The target is a HEPN domain-containing protein from Archaea.

Target sequence: MSTIEEAREELKRADHLIYVSLKYTRTCDIILNIFKRLIVAHEFAIDSSLDFFKNKKNSNVSVPDSKTSKAELLLKLKKNYKPHIDAYFLMKKIENSDFDRREEYRKHVTMISKIEPDKDYEVDVPKVMDFFEKTKEFVSLVEEDIS

Starting minibinder sequence: GLSEEDKKEVEKMLKRHMKYGGLSDEFYKMAKEIANTAKNKEEFLKMADKAIKVAKKKKASSEEKNELKAILFFMAEKFGIDVDDPEFMKIIKQ

Folding the sequences together gives this model.
């Protein structure tokens, strides 16, 4: 399975979590699991794009080891990926932040992420779906660019 | 108990949760046993409580516990149980 196909598989897992698991069990823990799938999908897409650049004839691209450095390098190589790289970093920050839970088990379930000392970021179901759609766009864009 | 059609629907859902949701083989088997043997709401609730307690004792991951809970909500609908049922929610939230 190619790296871009692995990104597609992560999107299938996110789809299940959004349209099946979250539908029945409306918890912040499911929201976090969705974010994990979307983050990993981004990472596979980033790896696939960097592998494409690395394999070009006479390439002098040295791919770093860390996921953060990989994303930063890709942004330098492909400036039009900026909205997607920004979304990736935002999702990582949300996942790594403490959070409060609001209205769990109800349709308006909200994860209130404490992304900075004085700043809360609210993740409700529409927001999760927006991140999912944007991640699908990124994976499709990368797939088109490397084909 | 559940009709043969409901049992088929539960089996289809269980396989989806294993493939894409991270439901373990152990919890798949427990959920399948509930679908095949629970005769009524009371038996369903007793078996669901046992499954959640097993997940707690095993220290199942957050992902596994959430997928088990999602399956229990799906099956609960088949017994006329929803989020407003206090006994069911006590089991789910333990």
């Amino acid at each position: 399975m190619s790296t871009i196909e692995e990104a597609r598989e992560e999107l299938k897992r996110a789809d299940h979590l959004i349209y099946v698991s979250l539908k029945y069990t409306r918890t912040c823990d499911i929201i976090l699991n969705i974010f994990k799938r979307l983050i990993v999908a981004h990472e596979f897409a980033i790896d696939s794009s960097l592998d494409f650049f690395k394999n070009k004839k006479n390439s002098n691209v040295s791919v770093p080891d860390s996921k953060t450095s990989k994303a930063e390098l890709l942004l330098k190589l492909k400036k039009n990926y900026k909205p997607h790289i920004d979304a990736y970093f935002l999702m990582k920050k949300i996942e790594n932040s403490d959070f409060d839970r609001r209205e769990e088990y109800r349709k308006h379930v909200t994860m209130i992420s404490k992304i900075e000392p004085d700043k809360d970021y609210e993740v409700d179901v529409p927001k999760v779906m927006d991140f999912f759609e944007k991640t699908k766009e990124f994976v499709s864009l990368v797939e088109e660019d490397i084909s | 108990g559940l009709s043969e059609e409901d049992k088929k629907e539960v089996e289809k859902m269980l396989k989806r949760h294993m493939k894409y949701g991270g439901l373990s083989d152990e919890f798949y088997k427990m959920a399948k046993e509930i679908a095949n043997t629970a005769k009524n709401k009371e038996e369903f609730l007793k078996m669901a409580d046992k499954a959640i307690k097993v997940a707690k004792k095993k220290k199942a991951s957050s992902e596994e516990k959430n997928e088990l809970k999602a399956i229990l909500f799906f099956m609960a609908e088949k017994f006329g149980i929803d989020v407003d049922d206090p006994e069911f929610m006590k089991i789910i939230k333990q």

All structures and effects on binding described here are computed predictions, plausible but not measured.

## Design 1: Y20I

Replacing binder Y20 with isoleucine is expected to hurt binding severely. In the starting design, which serves as the reference, this helix 1 tyrosine lies against target K12, R13 and H16. Isoleucine reaches only H16, and a new salt bridge between binder E63 and target R13 does not compensate. A broad aromatic ring probably suits this patch because it can cover both the histidine and the aliphatic stems of the basic residues.

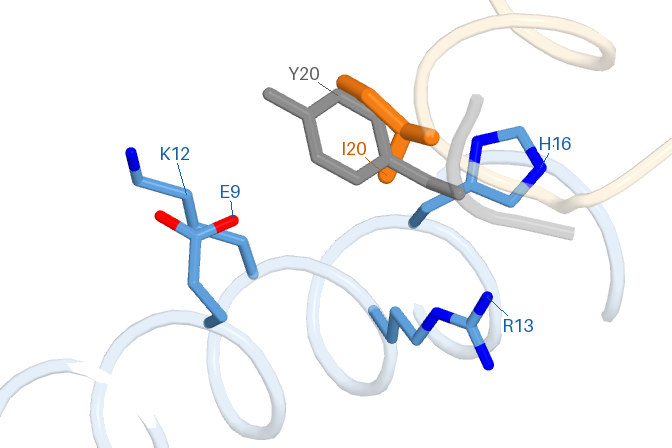
Y20I near target E9, K12, R13 and H16, with the old side chain in gray, the new one in orange and target residues in blue. Each close-up shows one of several predicted models, with close polar atoms joined by dashes; some don't hold up in repeat predictions, and the text doesn't count them.

## Design 2: Y20V

Y20V is also expected to hurt badly. Valine keeps the contact with target H16 but loses K12 and R13, just as isoleucine does. Hydrophobicity alone seems insufficient here, as these short, branched side chains lack the reach and flat face of tyrosine.

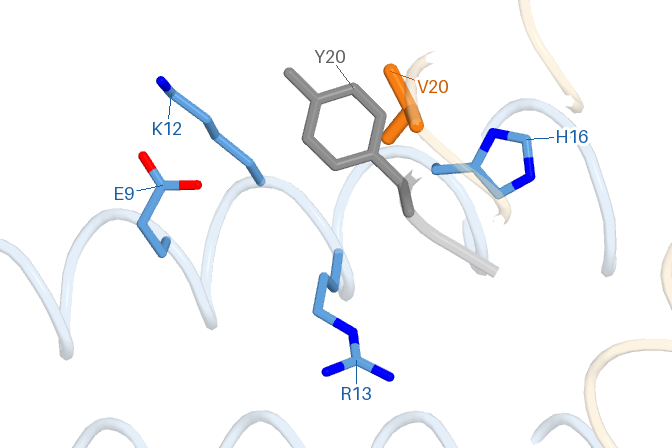
Y20V near target E9, K12, R13 and H16.

## Design 3: A60I

A60I, in a binder loop, is expected to help, and this design becomes the reference. Neither alanine nor isoleucine makes steady contact with the target, and the only difference noted at the interface is that binder Y20 stops packing against target R13. The contacts do not explain the gain.

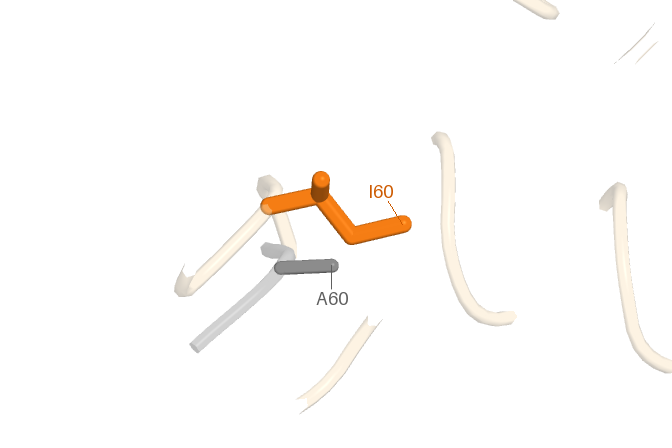
A60I, with no target residue close enough to be drawn.

## Design 4: R16S

With R16S, the expected effect is to hurt binding. In the reference, this helix 1 arginine forms a salt bridge with target D15, hydrogen-bonds to target H16 and rests against H16 and V20. Serine retains only the hydrogen bond, although binder Y20 regains target R13. The loss of arginine's charge and length probably accounts for the decline.

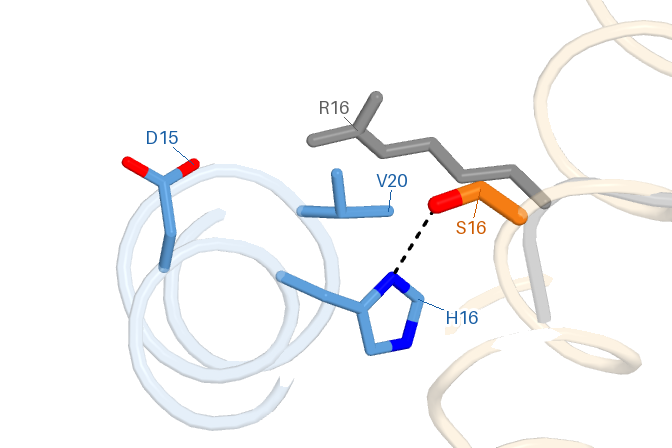
R16S near target D15, H16 and V20.

## Design 5: R16E

Glutamate at the same position, R16E, is likewise expected to hurt. It only grazes target H16 and V20, and its negative charge cannot pair with target D15. Since neutral serine also fares worse, the shared cause is more likely the loss of arginine's interactions than repulsion alone. R16 is retained.

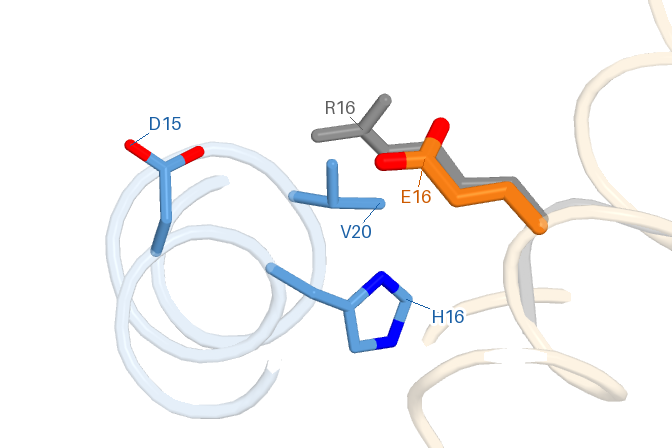
R16E near target D15, H16 and V20.

## Design 6: L14A+H17S

Together, L14A+H17S in helix 1 are expected to help, and both are carried forward. Binder position 14 has no steady target contact before or after. Binder H17 packs against target H16 and V20, whereas serine just brushes H16. Binder Y20 recovers target R13, while binder M13 loses V20 and binder R16 loses its hydrogen bond and packing with H16. Smaller side chains may let the helix settle differently, but the contacts offer no clear explanation, and neither replacement can be credited alone.

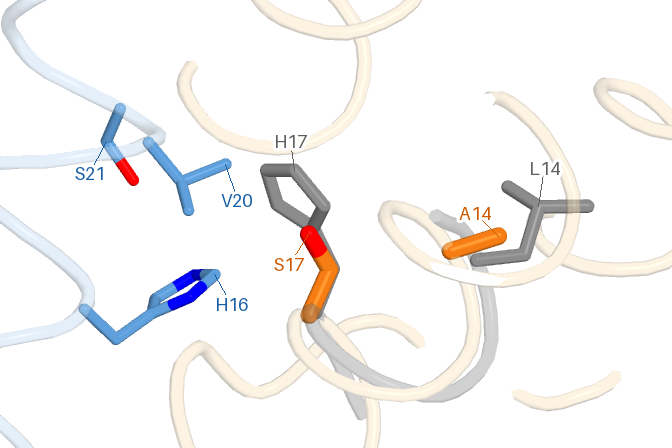
L14A+H17S near target H16, V20 and S21.

## Design 7: F73Y+E77M

The helix 4 pair F73Y+E77M is expected to hurt substantially. Binder F73 spans target Y24, T25 and Y105, but tyrosine keeps only Y24. Methionine packs against Y24, which binder E77 scarcely reaches, while the binder's loop residue V83 loses target Y105 and R106. The added hydroxyl may fit poorly between the target's tyrosines, although the methionine could also be responsible.

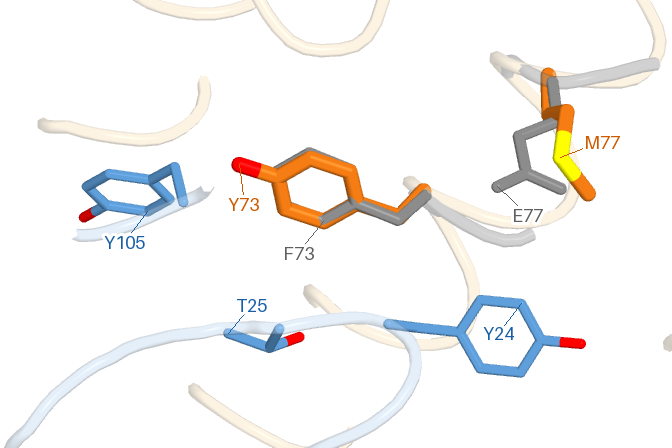
F73Y+E77M near target Y24, T25 and Y105.

## Design 8: K93Y

A large penalty accompanies K93Y, which is expected to hurt binding. Both side chains at this helix 5 position pack against target Y105, so the differences lie elsewhere. Binder A70 loses its backbone hydrogen bond to target T25, and binder F73 loses T25 and Y105. New packing of binder M13 on target V20 and binder A70 on target Y24 does not offset this. A rigid ring may displace helix 4 where the flexible lysine does not.

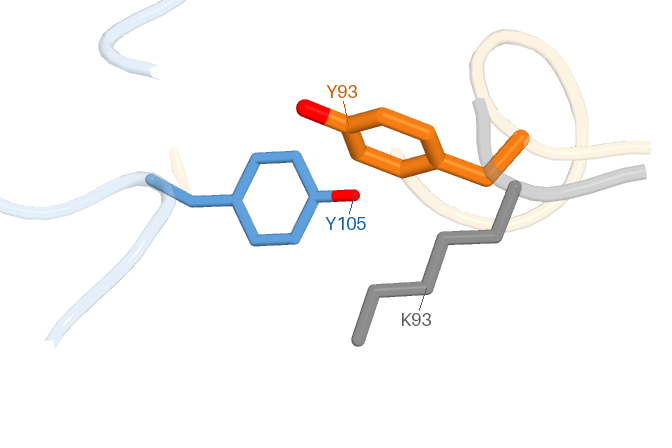
K93Y near target Y105.

## Design 9: G21P+A70I

G21P+A70I is expected to hurt greatly, and no bound arrangement is predicted with confidence. In the reference, binder G21 in helix 1 lightly touches target H16, and binder A70 in helix 4 sits close enough for a backbone hydrogen bond to target T25. Proline could distort helix 1, and isoleucine could be too bulky for the close approach of helix 4. Their effects cannot be separated.

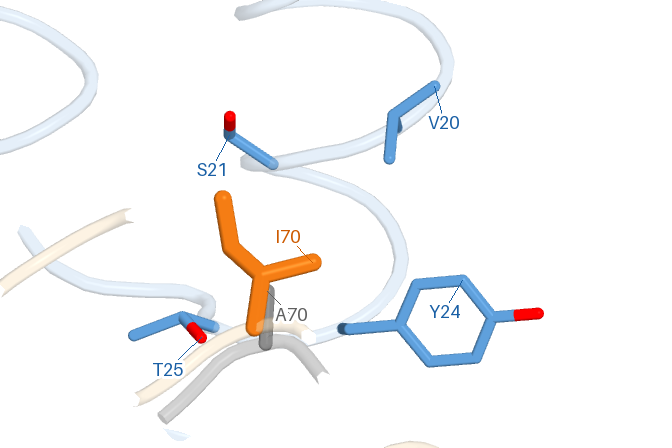
A70I near target V20, S21, Y24 and T25.

## Design 10: E63R+E67V

Replacing both helix 4 glutamates, E63R+E67V, is expected to hurt considerably. Binder E63 forms a salt bridge with target R37, whereas arginine places a like charge near target R13. Binder E67 hydrogen-bonds to target H16 and S21 and packs on H16, but valine has no polar group and hardly meets either residue. Binder S17 gains a hydrogen bond to H16 and binder A70 gains packing on target V20, without rescuing the design. Repulsion and lost hydrogen bonds may both contribute.

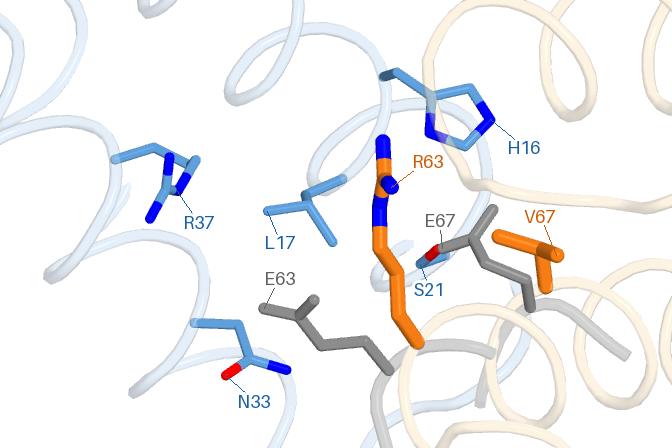
E63R+E67V near target H16, L17, S21, N33 and R37.

## Design 11: N66D+F73M

N66D+F73M, also in helix 4, is expected to hurt. Aspartate preserves the packing of binder N66 against target I30 and adds a hydrogen bond to target N33. Methionine keeps target Y24 and Y105 but loses T25. The missing phenyl ring is a plausible cause, though aspartate also brings a negative charge near target D29, and neither replacement is isolated.

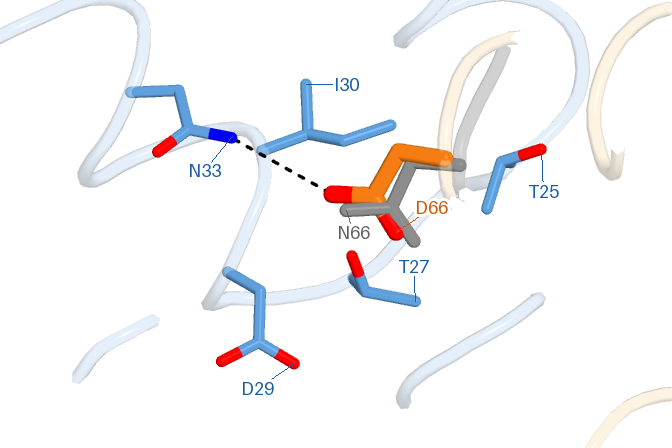
N66D near target T25, T27, D29, I30 and N33.

## Design 12: F73D

On its own, F73D is expected to hurt sharply, and the model finds no reliable placement for the binder. A short, charged side chain replaces the ring that covers target Y24, T25 and Y105. This supports the inference that the site needs a large nonpolar group.

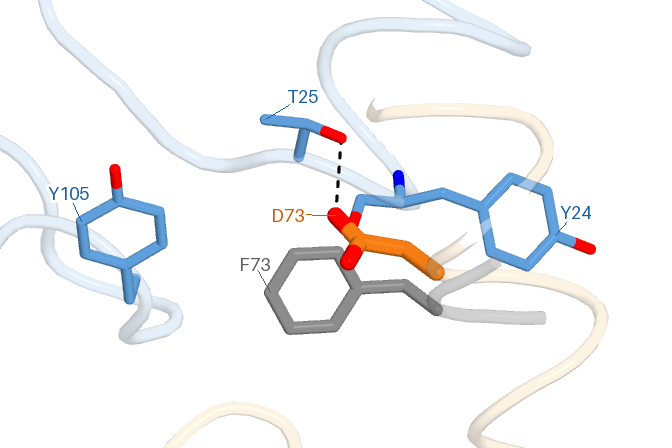
F73D near target Y24, T25 and Y105.

## Design 13: F74H

At the neighboring helix 4 position, F74H is expected to help and joins the reference. Histidine packs against target Y24, as phenylalanine does. Additional packing appears between binder M13 and target V20, binder A70 and target S21, and binder E77 and target Y24. The smaller, more polar ring may allow the surrounding residues to approach more closely.

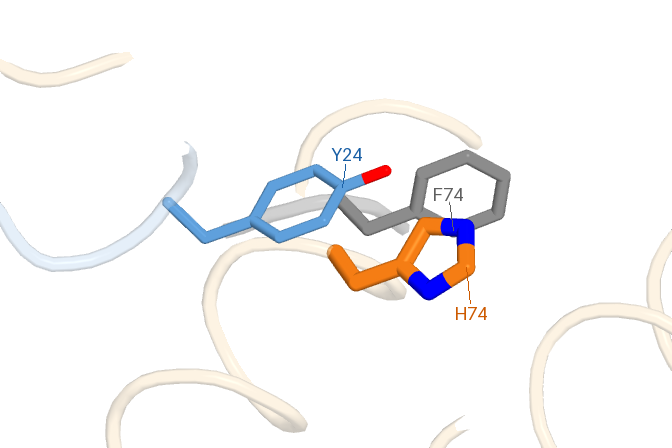
F74H near target Y24.

## Design 14: I71V+V83P

I71V+V83P is expected to make little difference, so the reference stands. Binder position 71 in helix 4 has no steady target contact either way, and proline gives up the loop valine's packing on target Y105. The salt bridges from binder E63 to target R37 and binder D84 to target R106 disappear, as does the packing of binder E77 on target Y24. Binder N66 gains packing and a backbone hydrogen bond at target T25, plus a hydrogen bond to T27. These gains and losses may roughly cancel.

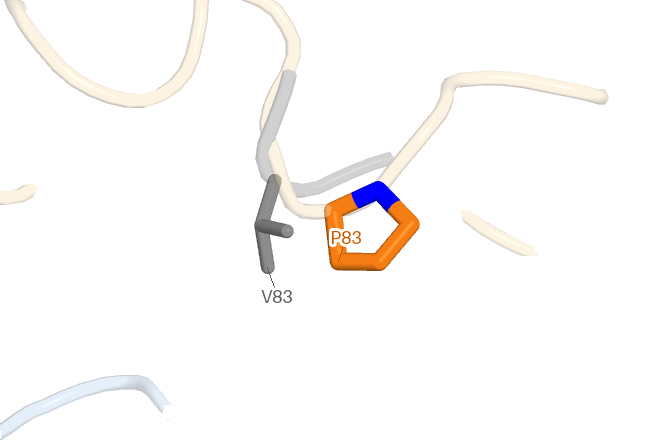
V83P, with the old binder laid onto the new pose and no target residue close enough to be drawn.

## Design 15: K8A

Binding is expected to be essentially unchanged by K8A, which is not carried forward. This helix 1 position makes no steady target contact with either side chain. The salt bridge between binder E63 and target R37 is again lost, suggesting that it is dispensable.

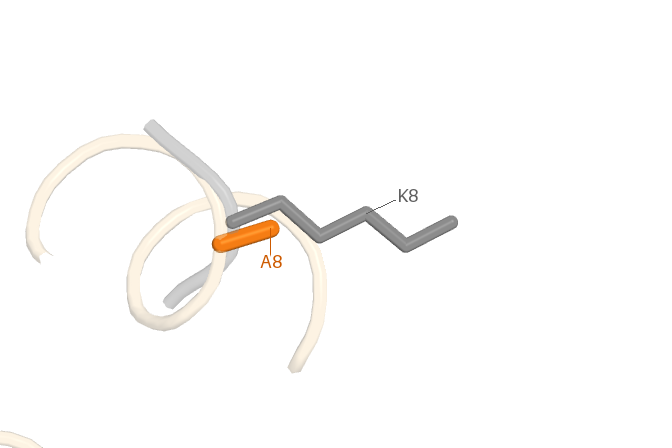
K8A, with no target residue close enough to be drawn.

## What the target favors

The best design overall is design 13, carrying L14A+H17S+A60I+F74H. It has a confidently modelled interface and is predicted to bind far better than the starting design.

Final sequence: GLSEEDKKEVEKMAKRSMKYGGLSDEFYKMAKEIANTAKNKEEFLKMADKAIKVAKKKKISSEEKNELKAILFHMAEKFGIDVDDPEFMKIIKQ

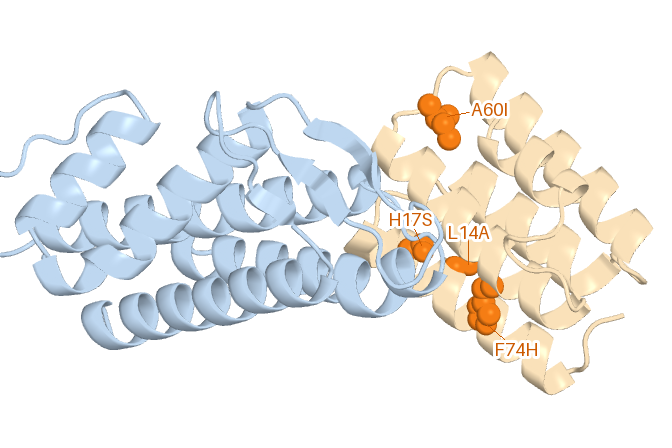
The whole final complex, with the target in pale blue, the binder in pale orange and side chains that differ from the start as orange spheres.

The predictions favor an interface anchored by binder aromatics: Y20 across target K12, R13 and H16, and F73 across target Y24, T25 and Y105. At binder position 74, histidine is preferred to phenylalanine against target Y24, which binder M13 and E77 also contact. Target Y105 is further covered by binder V83, M89, I92 and K93, with lysine preferred to tyrosine at 93.

Evidence from paired replacements tentatively favors a small residue at binder position 70, close to target S21 and T25, and glutamate at 67 for hydrogen bonds to target H16 and S21. Arginine at binder position 16 is preferred to serine or glutamate, although it is no longer a steady contact in the final model. The salt bridges of binder E63 and D84 appear less important.

The predictions argue against short, branched side chains at binder position 20, an acid at 73 and tyrosine at 93. With less certainty about the individual cause, they also disfavor tyrosine or methionine at 73, proline at 21, bulk at 70, and a positive charge at 63 facing the target's arginines.